# Peptidase C39-like domain-containing protein: working through mutations in a helical minibinder

The target is a Peptidase C39-like domain-containing protein from Anaerolineae, and the binder is an 88-residue minibinder.

Target sequence: MGSETNSQKDVSSLSNWAAERQFLGRFYLSQGFRDEQQHTTNDCGPTSLAVVLNLLLFQANLNSRPLDKDSVITDARLGFWQRLPLWVPNVGGATPPWGMVTAFNRLAAEFKLDWRAERHSHARRAHVIEHLMTGKPVTALKIWANGGAHWINLVRYASDKDRLYYLDPNPYLEHLSPEKRLQSQSWAEFEADWSRKSWWSRLFGIQCEIIIYTKTI

Starting binder sequence: MSEREERLIRLFRRIIRIFIKVEDRIEDDDPDDPDIIREYKKAQKTFLKVLEKAKDAFKDPDLIDEALEEMEDFREMLRRLLRRLDRR

The two are predicted to dock like this:
């Protein structure tokens, strides 16, 4: 790795993105998300955290055995407040943003990983794009029209197309090869869900939520 | 958004902040006092009831005053519990 960053910089990154997409897809598969077939639980938060943890552990050469969502779910829901479900019609609640941060930081400390998670509420487009341009994932909370919630991992922004590329723990994708599970949508499509307000999001002060990851050293 | 709805949201968020403090203190102090543990479990159940009242008040503004009253009672319960934890 030279002094020059390999963060997503321009349109020529489509070829670089294809290679990175293949790496991320293989990494996702190799990290043992066999439990992606959990169609009856709202485990999108723990699954999204496991993906980020496994990526960072792999890059740090610290853990060859992948974590799955069950490895994360206990730490995401340790205390009553971390387990408080967000109301989701017909499916139950999602992991709250503070539970995501707590779980990541406890597991990162356990594995001596030099990364920490930070919650940003009411985040702005510029901040999301800025973090993605550094090559770091951004875990974002989407809110559906029916009031349900869903965590995804944003991994790339293509400025020439105003498009986001993301990893979605949605079990409907598990029949696809990992390389094909990488999804994309326009910023406008993402923002419609990301900025949505519901009764619970208004009550809890949850709005335009992201989790960012920063290296501690 | 009405002023009463805004008051409901502000009060609920104050309750969340106090409840987080109580939980942090329980985790840090790991108390074995059965009265403290009993009150903490009661607070957990009361929070779920208060949350349902808040949800109902968003659907029916006529329920806002009742929700606010129950929230104030719960806030005082949490403050009493936090004071007991602070004495340790």

Everything below, the structures as well as the verdicts on binding, was computed by modelling the complexes; nothing was measured at the bench.

## Isoleucine 9 to serine, arginine 13 to alanine, leucine 51 to lysine

This mutant combined three mutations in the starting binder, which was the first working design. Ile9 and Arg13 sat on the binder's first helix. Ile9 only grazed the target's Arg202 and Leu203, while the Arg13 side chain hydrogen-bonded to the backbone of those same two residues. Leu51, on the second helix, packed against the target's Trp199 and Phe204.

Predicted affinity decreased sharply, and the starting binder remained the working design. The model gave no reliable placement for the mutant, so there are no new contacts to read. A likely contributor is the loss of suitable chemistry at two places: alanine cannot make arginine's side-chain hydrogen bonds, and lysine puts a charge where a greasy side chain had met two aromatic rings. The three changes came together, so the damage can't be assigned to any one of them.

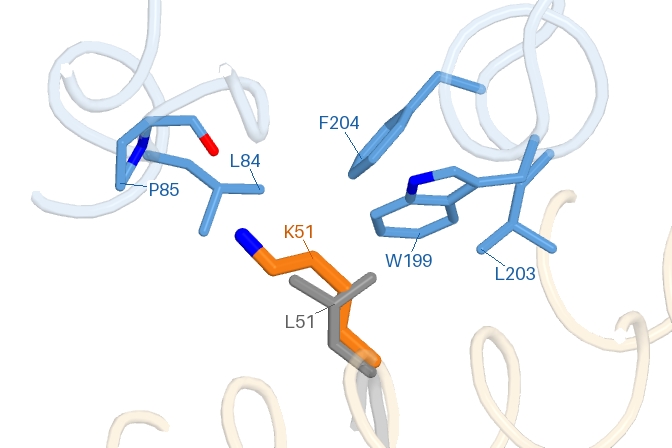
Close-up of leucine 51 to lysine, with the mutant laid onto the earlier design's pose: old side chain gray, new one orange, and the target's Leu84, Pro85, Trp199, Leu203 and Phe204 blue. These views use one predicted model apiece and draw its polar contacts as dashes; the description keeps to bonds found in a majority of the models.

## Isoleucine 9 to aspartate

Here Ile9 was changed alone, again from its position at the edge of the contact with the target's Arg202 and Leu203. The mutation swapped a greasy side chain for a short, negatively charged one.

Predicted affinity decreased sharply, so the working design did not change. Asp9 did form a salt bridge with the target's Arg202, which sounds like a gain. In the same model, however, the binder's Glu5 lost its own salt bridge with Arg202, Arg13 lost its hydrogen bond to the backbone of Leu203, and Ala54 no longer packed on Leu203. The new acid probably competed with Glu5 for the same arginine, so one charge pair replaced another while neighboring contacts were lost.

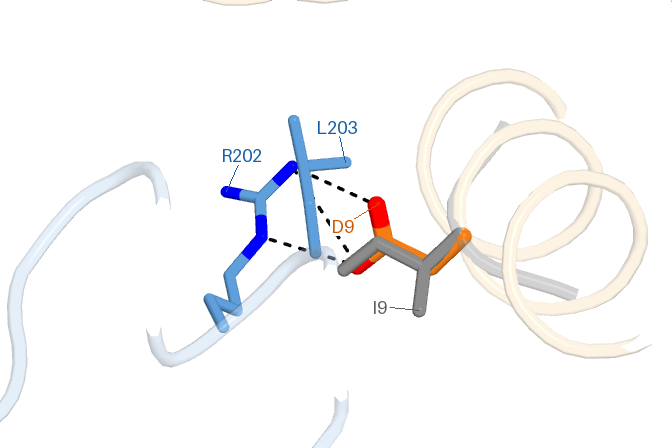
Close-up of isoleucine 9 to aspartate, with the target's Arg202 and Leu203.

## Glutamine 44 to isoleucine

Gln44 sat on the second helix and packed against the target's Phe80. Isoleucine is also able to pack on an aromatic ring, but it has no polar group.

Predicted affinity decreased sharply, and the working design stayed in place. The modelled complex was too uncertain to show what Ile44 touched. One possible reading is that glutamine's polar amide mattered here as well as its bulk, but without a dependable pose that is only a suggestion.

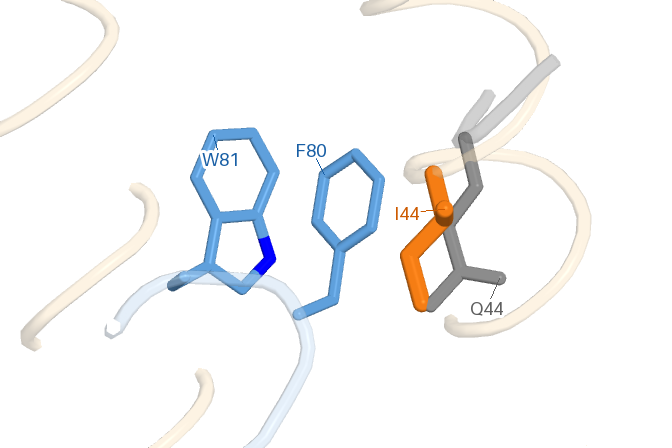
Close-up of glutamine 44 to isoleucine, with the target's Phe80 and Trp81.

## Glutamine 44 to threonine

The same residue was then changed to threonine in the unchanged working design. Gln44 still had its packing contact with the target's Phe80 to lose. Threonine keeps some polarity but is shorter and has no amide.

Again, predicted affinity decreased by a large margin, and the mutation was not kept. Once more the model could not settle on a placement, so no contact for Thr44 can be described. The result is compatible with a need for glutamine's amide, its length, or both.

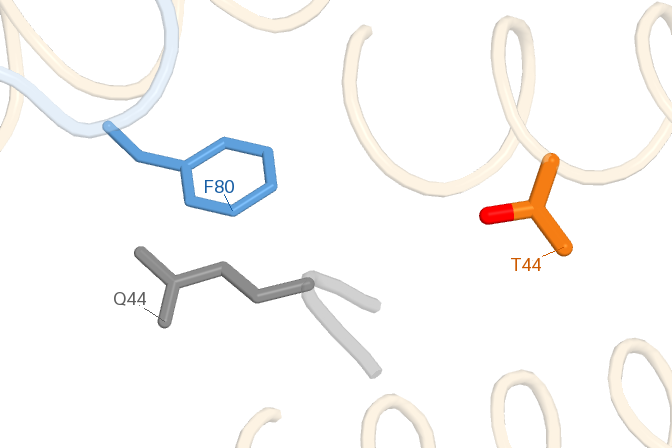
Close-up of glutamine 44 to threonine, laid onto the earlier design's pose, with the target's Phe80.

## Threonine 46 to isoleucine

Thr46 also belonged to the second helix, but it had no steady contact with the target. The mutation replaced a small polar side chain with a larger, greasy one.

Predicted affinity increased, and this mutant became the new working design, with Ile46 carried into everything that followed. Ile46 had no steady target contact either, so the interface contacts don't explain the gain. An effect within the binder itself is possible, but the contacts can't confirm it.

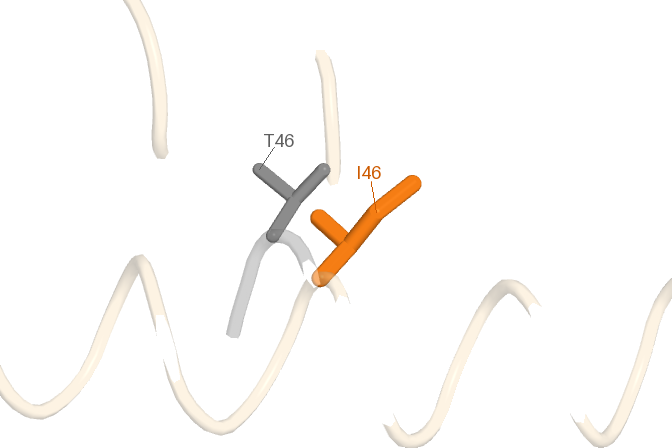
Close-up of threonine 46 to isoleucine, where no target residue is close enough to be drawn.

## Arginine 13 to tryptophan

In the working design, the Arg13 side chain hydrogen-bonded to the backbone of the target's Arg202 and Leu203. The mutation exchanged a long, positively charged side chain for a bulky aromatic one.

The mutant fared far worse: predicted affinity decreased sharply, and Arg13 was retained. Trp13 kept a hydrogen bond to the backbone of Leu203 and packed on the target's Phe204, but the bond to the backbone of Arg202 was gone. Elsewhere, the binder's Leu48 lost its packing on Phe80. Aromatic contact apparently did not make up for arginine's fuller hydrogen bonding.

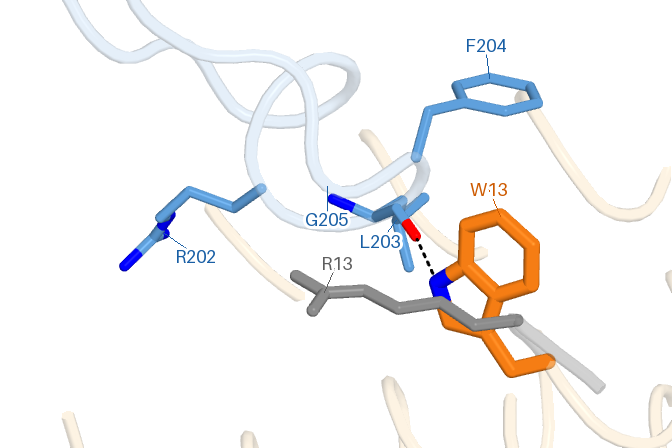
Close-up of arginine 13 to tryptophan, with the target's Arg202, Leu203, Phe204 and Gly205.

## Isoleucine 16 to leucine, isoleucine 20 to glutamate, leucine 51 to isoleucine

This mutant carried three mutations. On the first helix, Ile16 packed on the target's Trp81, Trp98 and Phe204, and Ile20 packed on Trp81 and Trp98. On the second helix, Leu51 packed on Trp199 and Phe204. Two of the mutations exchanged one greasy side chain for another; the third introduced a negative charge.

Predicted affinity increased, and all three mutations entered the working design. Leu16 kept Trp81 and Phe204, Glu20 kept Trp81, and Ile51 kept both of its partners, although the contacts with Trp98 disappeared. The contact list therefore doesn't account for the improvement. It does show that the greasy swaps preserved the main packing and that Glu20 could still lie against Trp81. Which mutation helped, or whether all did, remains open.

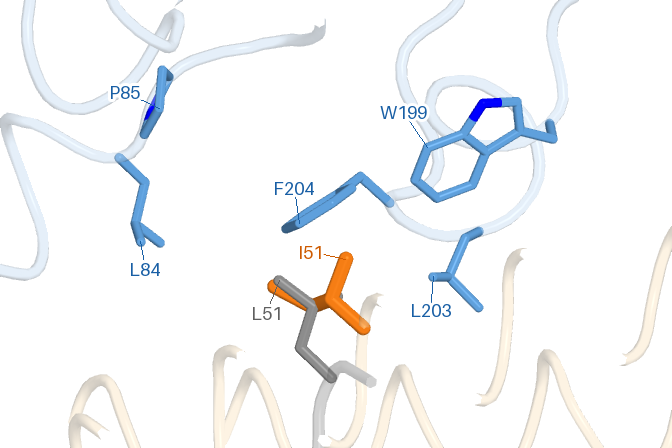
Close-up of leucine 51 to isoleucine, with the target's Leu84, Pro85, Trp199, Leu203 and Phe204.

## Leucine 48 to tyrosine

Leu48, on the second helix, packed on the target's Phe80. Tyrosine offered a larger aromatic side chain with a polar hydroxyl.

Predicted affinity was essentially unchanged, so the working design kept Leu48. Tyr48 still packed on Phe80 and also reached the target's Leu84 and Trp87. The larger ring plausibly explains the broader contact, yet those extra neighbors brought no clear predicted benefit.

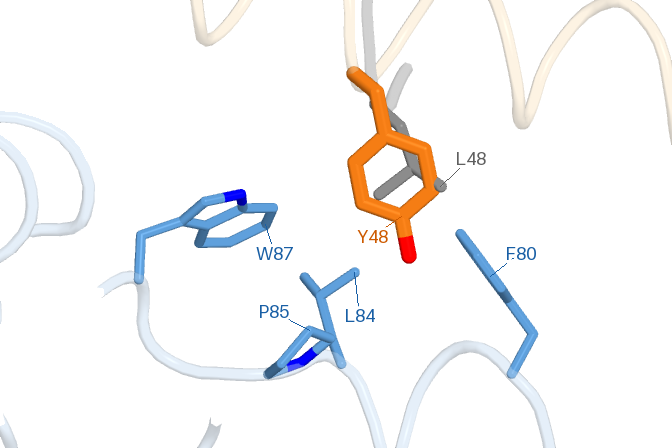
Close-up of leucine 48 to tyrosine, with the target's Phe80, Leu84, Pro85 and Trp87.

## Phenylalanine 47 to tyrosine

Next to it, Phe47 packed on the target's Phe80, Trp81 and Leu84. Changing it to tyrosine kept the aromatic ring and added a hydroxyl.

The prediction barely moved: affinity stayed about level, and Phe47 remained. Tyr47 held on to Phe80 and Trp81 but not Leu84. Meanwhile, Leu48 gained packing on Pro85, and both Ile51 and Glu52 gained contact with Trp87. Retaining the ring probably preserved the core of this contact, with the gains and losses around it roughly balancing.

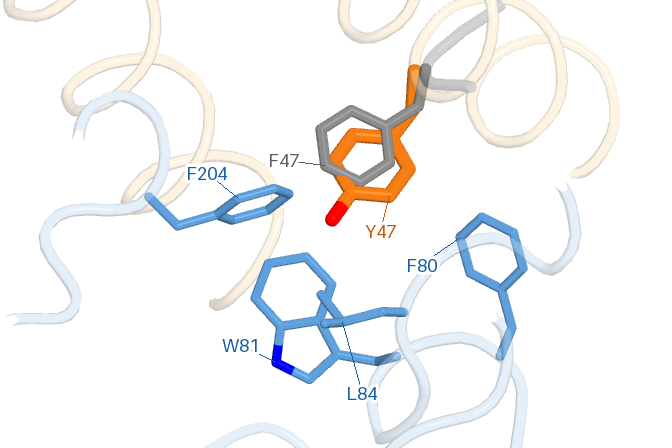
Close-up of phenylalanine 47 to tyrosine, with the target's Phe80, Trp81, Leu84 and Phe204.

## Glutamate 23 to asparagine, glutamine 44 to aspartate, lysine 55 to alanine

Three mutations were again made together. Glu23, on the first helix, packed on the target's Trp81. On the second helix, Gln44 packed on Phe80 and Lys55 packed on Trp199.

Predicted affinity decreased sharply, and none of the three was adopted. Asn23 scarcely touched Trp81, whereas Asp44 still packed on Phe80 and Ala55 on Trp199. Asparagine is shorter than glutamate and uncharged, which may explain the weakened contact at position 23. That doesn't prove it caused the whole loss, since the other two mutations also changed size or charge.

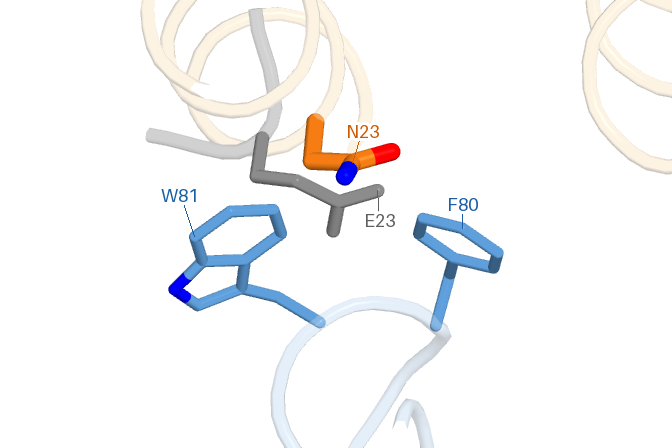
Close-up of glutamate 23 to asparagine, with the target's Phe80 and Trp81.

## Lysine 55 to arginine

Lys55 was then tested alone. Its side chain lay against the target's Trp199, and arginine would preserve both the positive charge and a long reach.

Predicted affinity came out about the same, so lysine stayed in the working design. Arg55 packed on Trp199 just as Lys55 had. The similar length and charge of the two side chains probably made them interchangeable here.

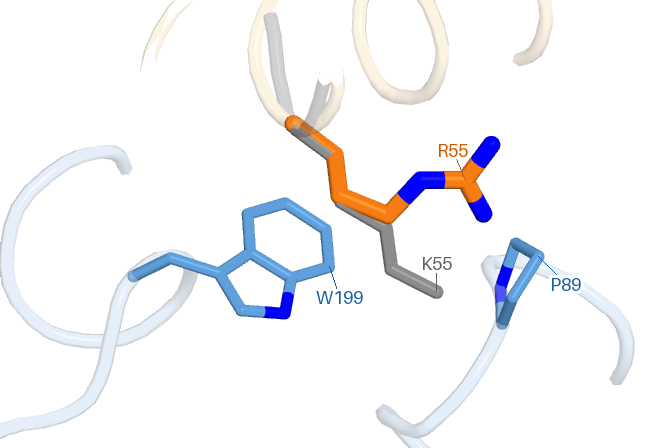
Close-up of lysine 55 to arginine, with the target's Pro89 and Trp199.

## Isoleucine 9 to glutamine

By this stage Ile9 packed more firmly on the target's Arg202 and Leu203 than it had in the starting model. Glutamine replaced its greasy side chain with a polar but uncharged one.

There was no meaningful shift in predicted affinity, and Ile9 was kept. The Gln9 side chain hydrogen-bonded to the backbone of Arg202 in place of the former packing. A polar contact seems to have roughly offset the lost greasy one, without adding a negative charge beside Glu5.

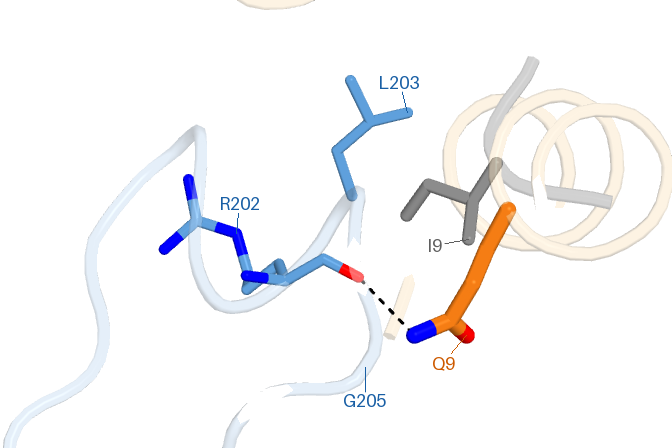
Close-up of isoleucine 9 to glutamine, with the target's Arg202, Leu203 and Gly205.

## Phenylalanine 12 to tryptophan, arginine 13 to asparagine, glutamate 20 to tryptophan

All three positions were on the first helix. Phe12 packed on the target's Leu203 and Phe204, Arg13 hydrogen-bonded to the backbone of Arg202 and Leu203, and Glu20 packed on Trp81.

Predicted affinity decreased, and the working design was left as it was. Trp12 and Trp20 kept the packing partners of the residues they replaced. Asn13 lost both hydrogen bonds and merely brushed Leu203. Asparagine's shorter, uncharged side chain is a plausible weak point, but the two tryptophans may have contributed as well.

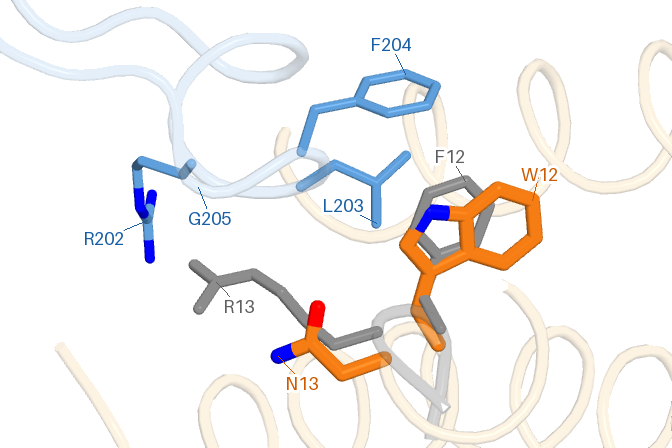
Close-up of phenylalanine 12 to tryptophan and arginine 13 to asparagine, with the target's Arg202, Leu203, Phe204 and Gly205.

## Leucine 48 to methionine

Leu48 still packed on the target's Phe80. Methionine offered another greasy side chain, longer and more flexible.

Predicted affinity remained about level, and leucine was retained. Met48 packed on Phe80 and added contact with Trp87. Keeping a greasy surface against Phe80 probably preserved the interaction, while the added reach gave no clear advantage.

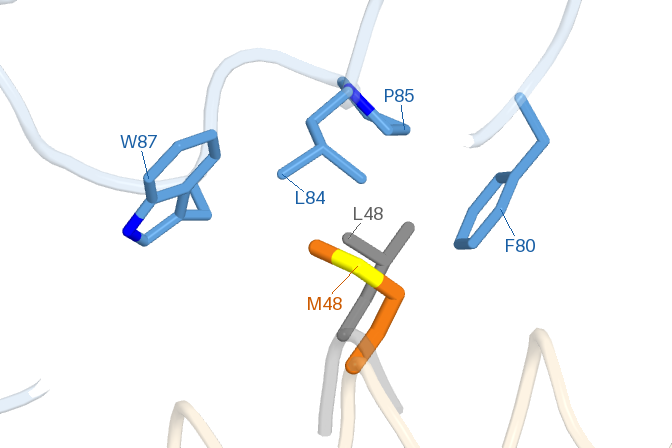
Close-up of leucine 48 to methionine, with the target's Phe80, Leu84, Pro85 and Trp87.

## Phenylalanine 12 to valine

Phe12 packed on the target's Leu203 and Phe204. Valine would keep the position greasy but remove the aromatic ring and much of the bulk.

Predicted affinity decreased sharply, so Phe12 stayed. Val12 still packed on Leu203 but lost Phe204. The smaller side chain likely left too little surface to cover both residues.

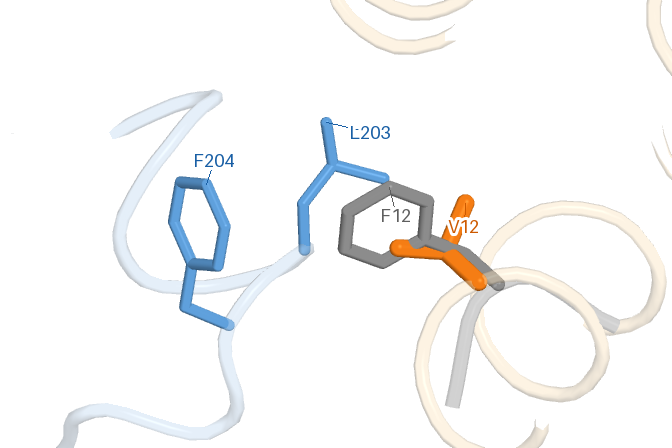
Close-up of phenylalanine 12 to valine, with the target's Leu203 and Phe204.

## The final design

The best design overall was the working design carrying isoleucine 46, leucine 16, glutamate 20 and isoleucine 51. Its predicted affinity was far higher than that of the starting binder, and its modelled interface was confident.

Final binder sequence: MSEREERLIRLFRRILRIFEKVEDRIEDDDPDDPDIIREYKKAQKIFLKVIEKAKDAFKDPDLIDEALEEMEDFREMLRRLLRRLDRR

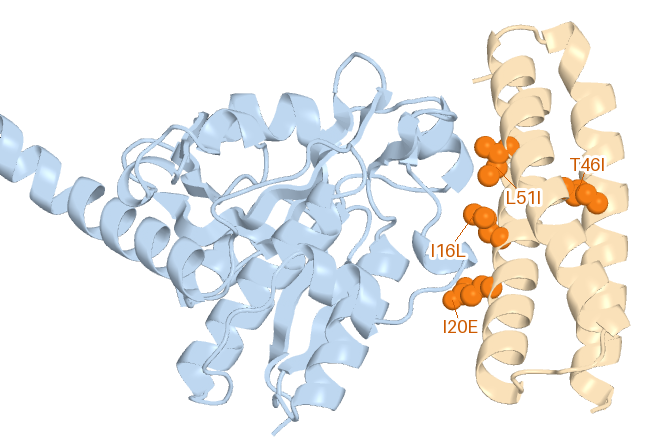
The whole final complex, with the target pale blue, the binder pale orange, and the side chains that differ from the start shown as orange spheres.

## What this target wants from a binder

The predictions favor two helices that cover the target's aromatic and greasy surface while meeting its charged and backbone groups at the edges. On the first helix, position 12 needs a large side chain against Leu203 and Phe204: valine alone was far worse. Tryptophan kept those contacts, but only in a losing combination, so it remains unresolved. At position 13, arginine is the safest choice for hydrogen bonding to the backbone of Arg202 and Leu203. Tryptophan failed alone, and alanine and asparagine appeared only in losing combinations.

Position 9 tolerates isoleucine or glutamine, but aspartate is best avoided beside Glu5, which already pairs with Arg202. Leucine 16 and glutamate 20 suit the Trp81 region in the final model, though their separate effects are unknown. Glutamate 23 also deserves caution, because asparagine weakened its contact within a losing combination.

On the second helix, the predictions favor keeping glutamine 44 against Phe80; isoleucine and threonine each failed alone. Position 47 accepts phenylalanine or tyrosine, and position 48 accepts leucine, methionine or tyrosine, so extra contacts there are not a reliable sign of improvement. Position 51 suits a greasy side chain against Trp199 and Phe204, while lysine there belonged to a failed combination. A long, positive side chain works at position 55, whether lysine or arginine. Isoleucine 46 is favored too, but for reasons the target contacts don't reveal.

Glu27 paired with the target's Arg106, Phe19 packed on Phe80 and Trp81, and Phe58 packed on Trp199, Arg202 and Leu203 in the final model. These were never varied, so keeping them is a sensible default rather than a tested rule.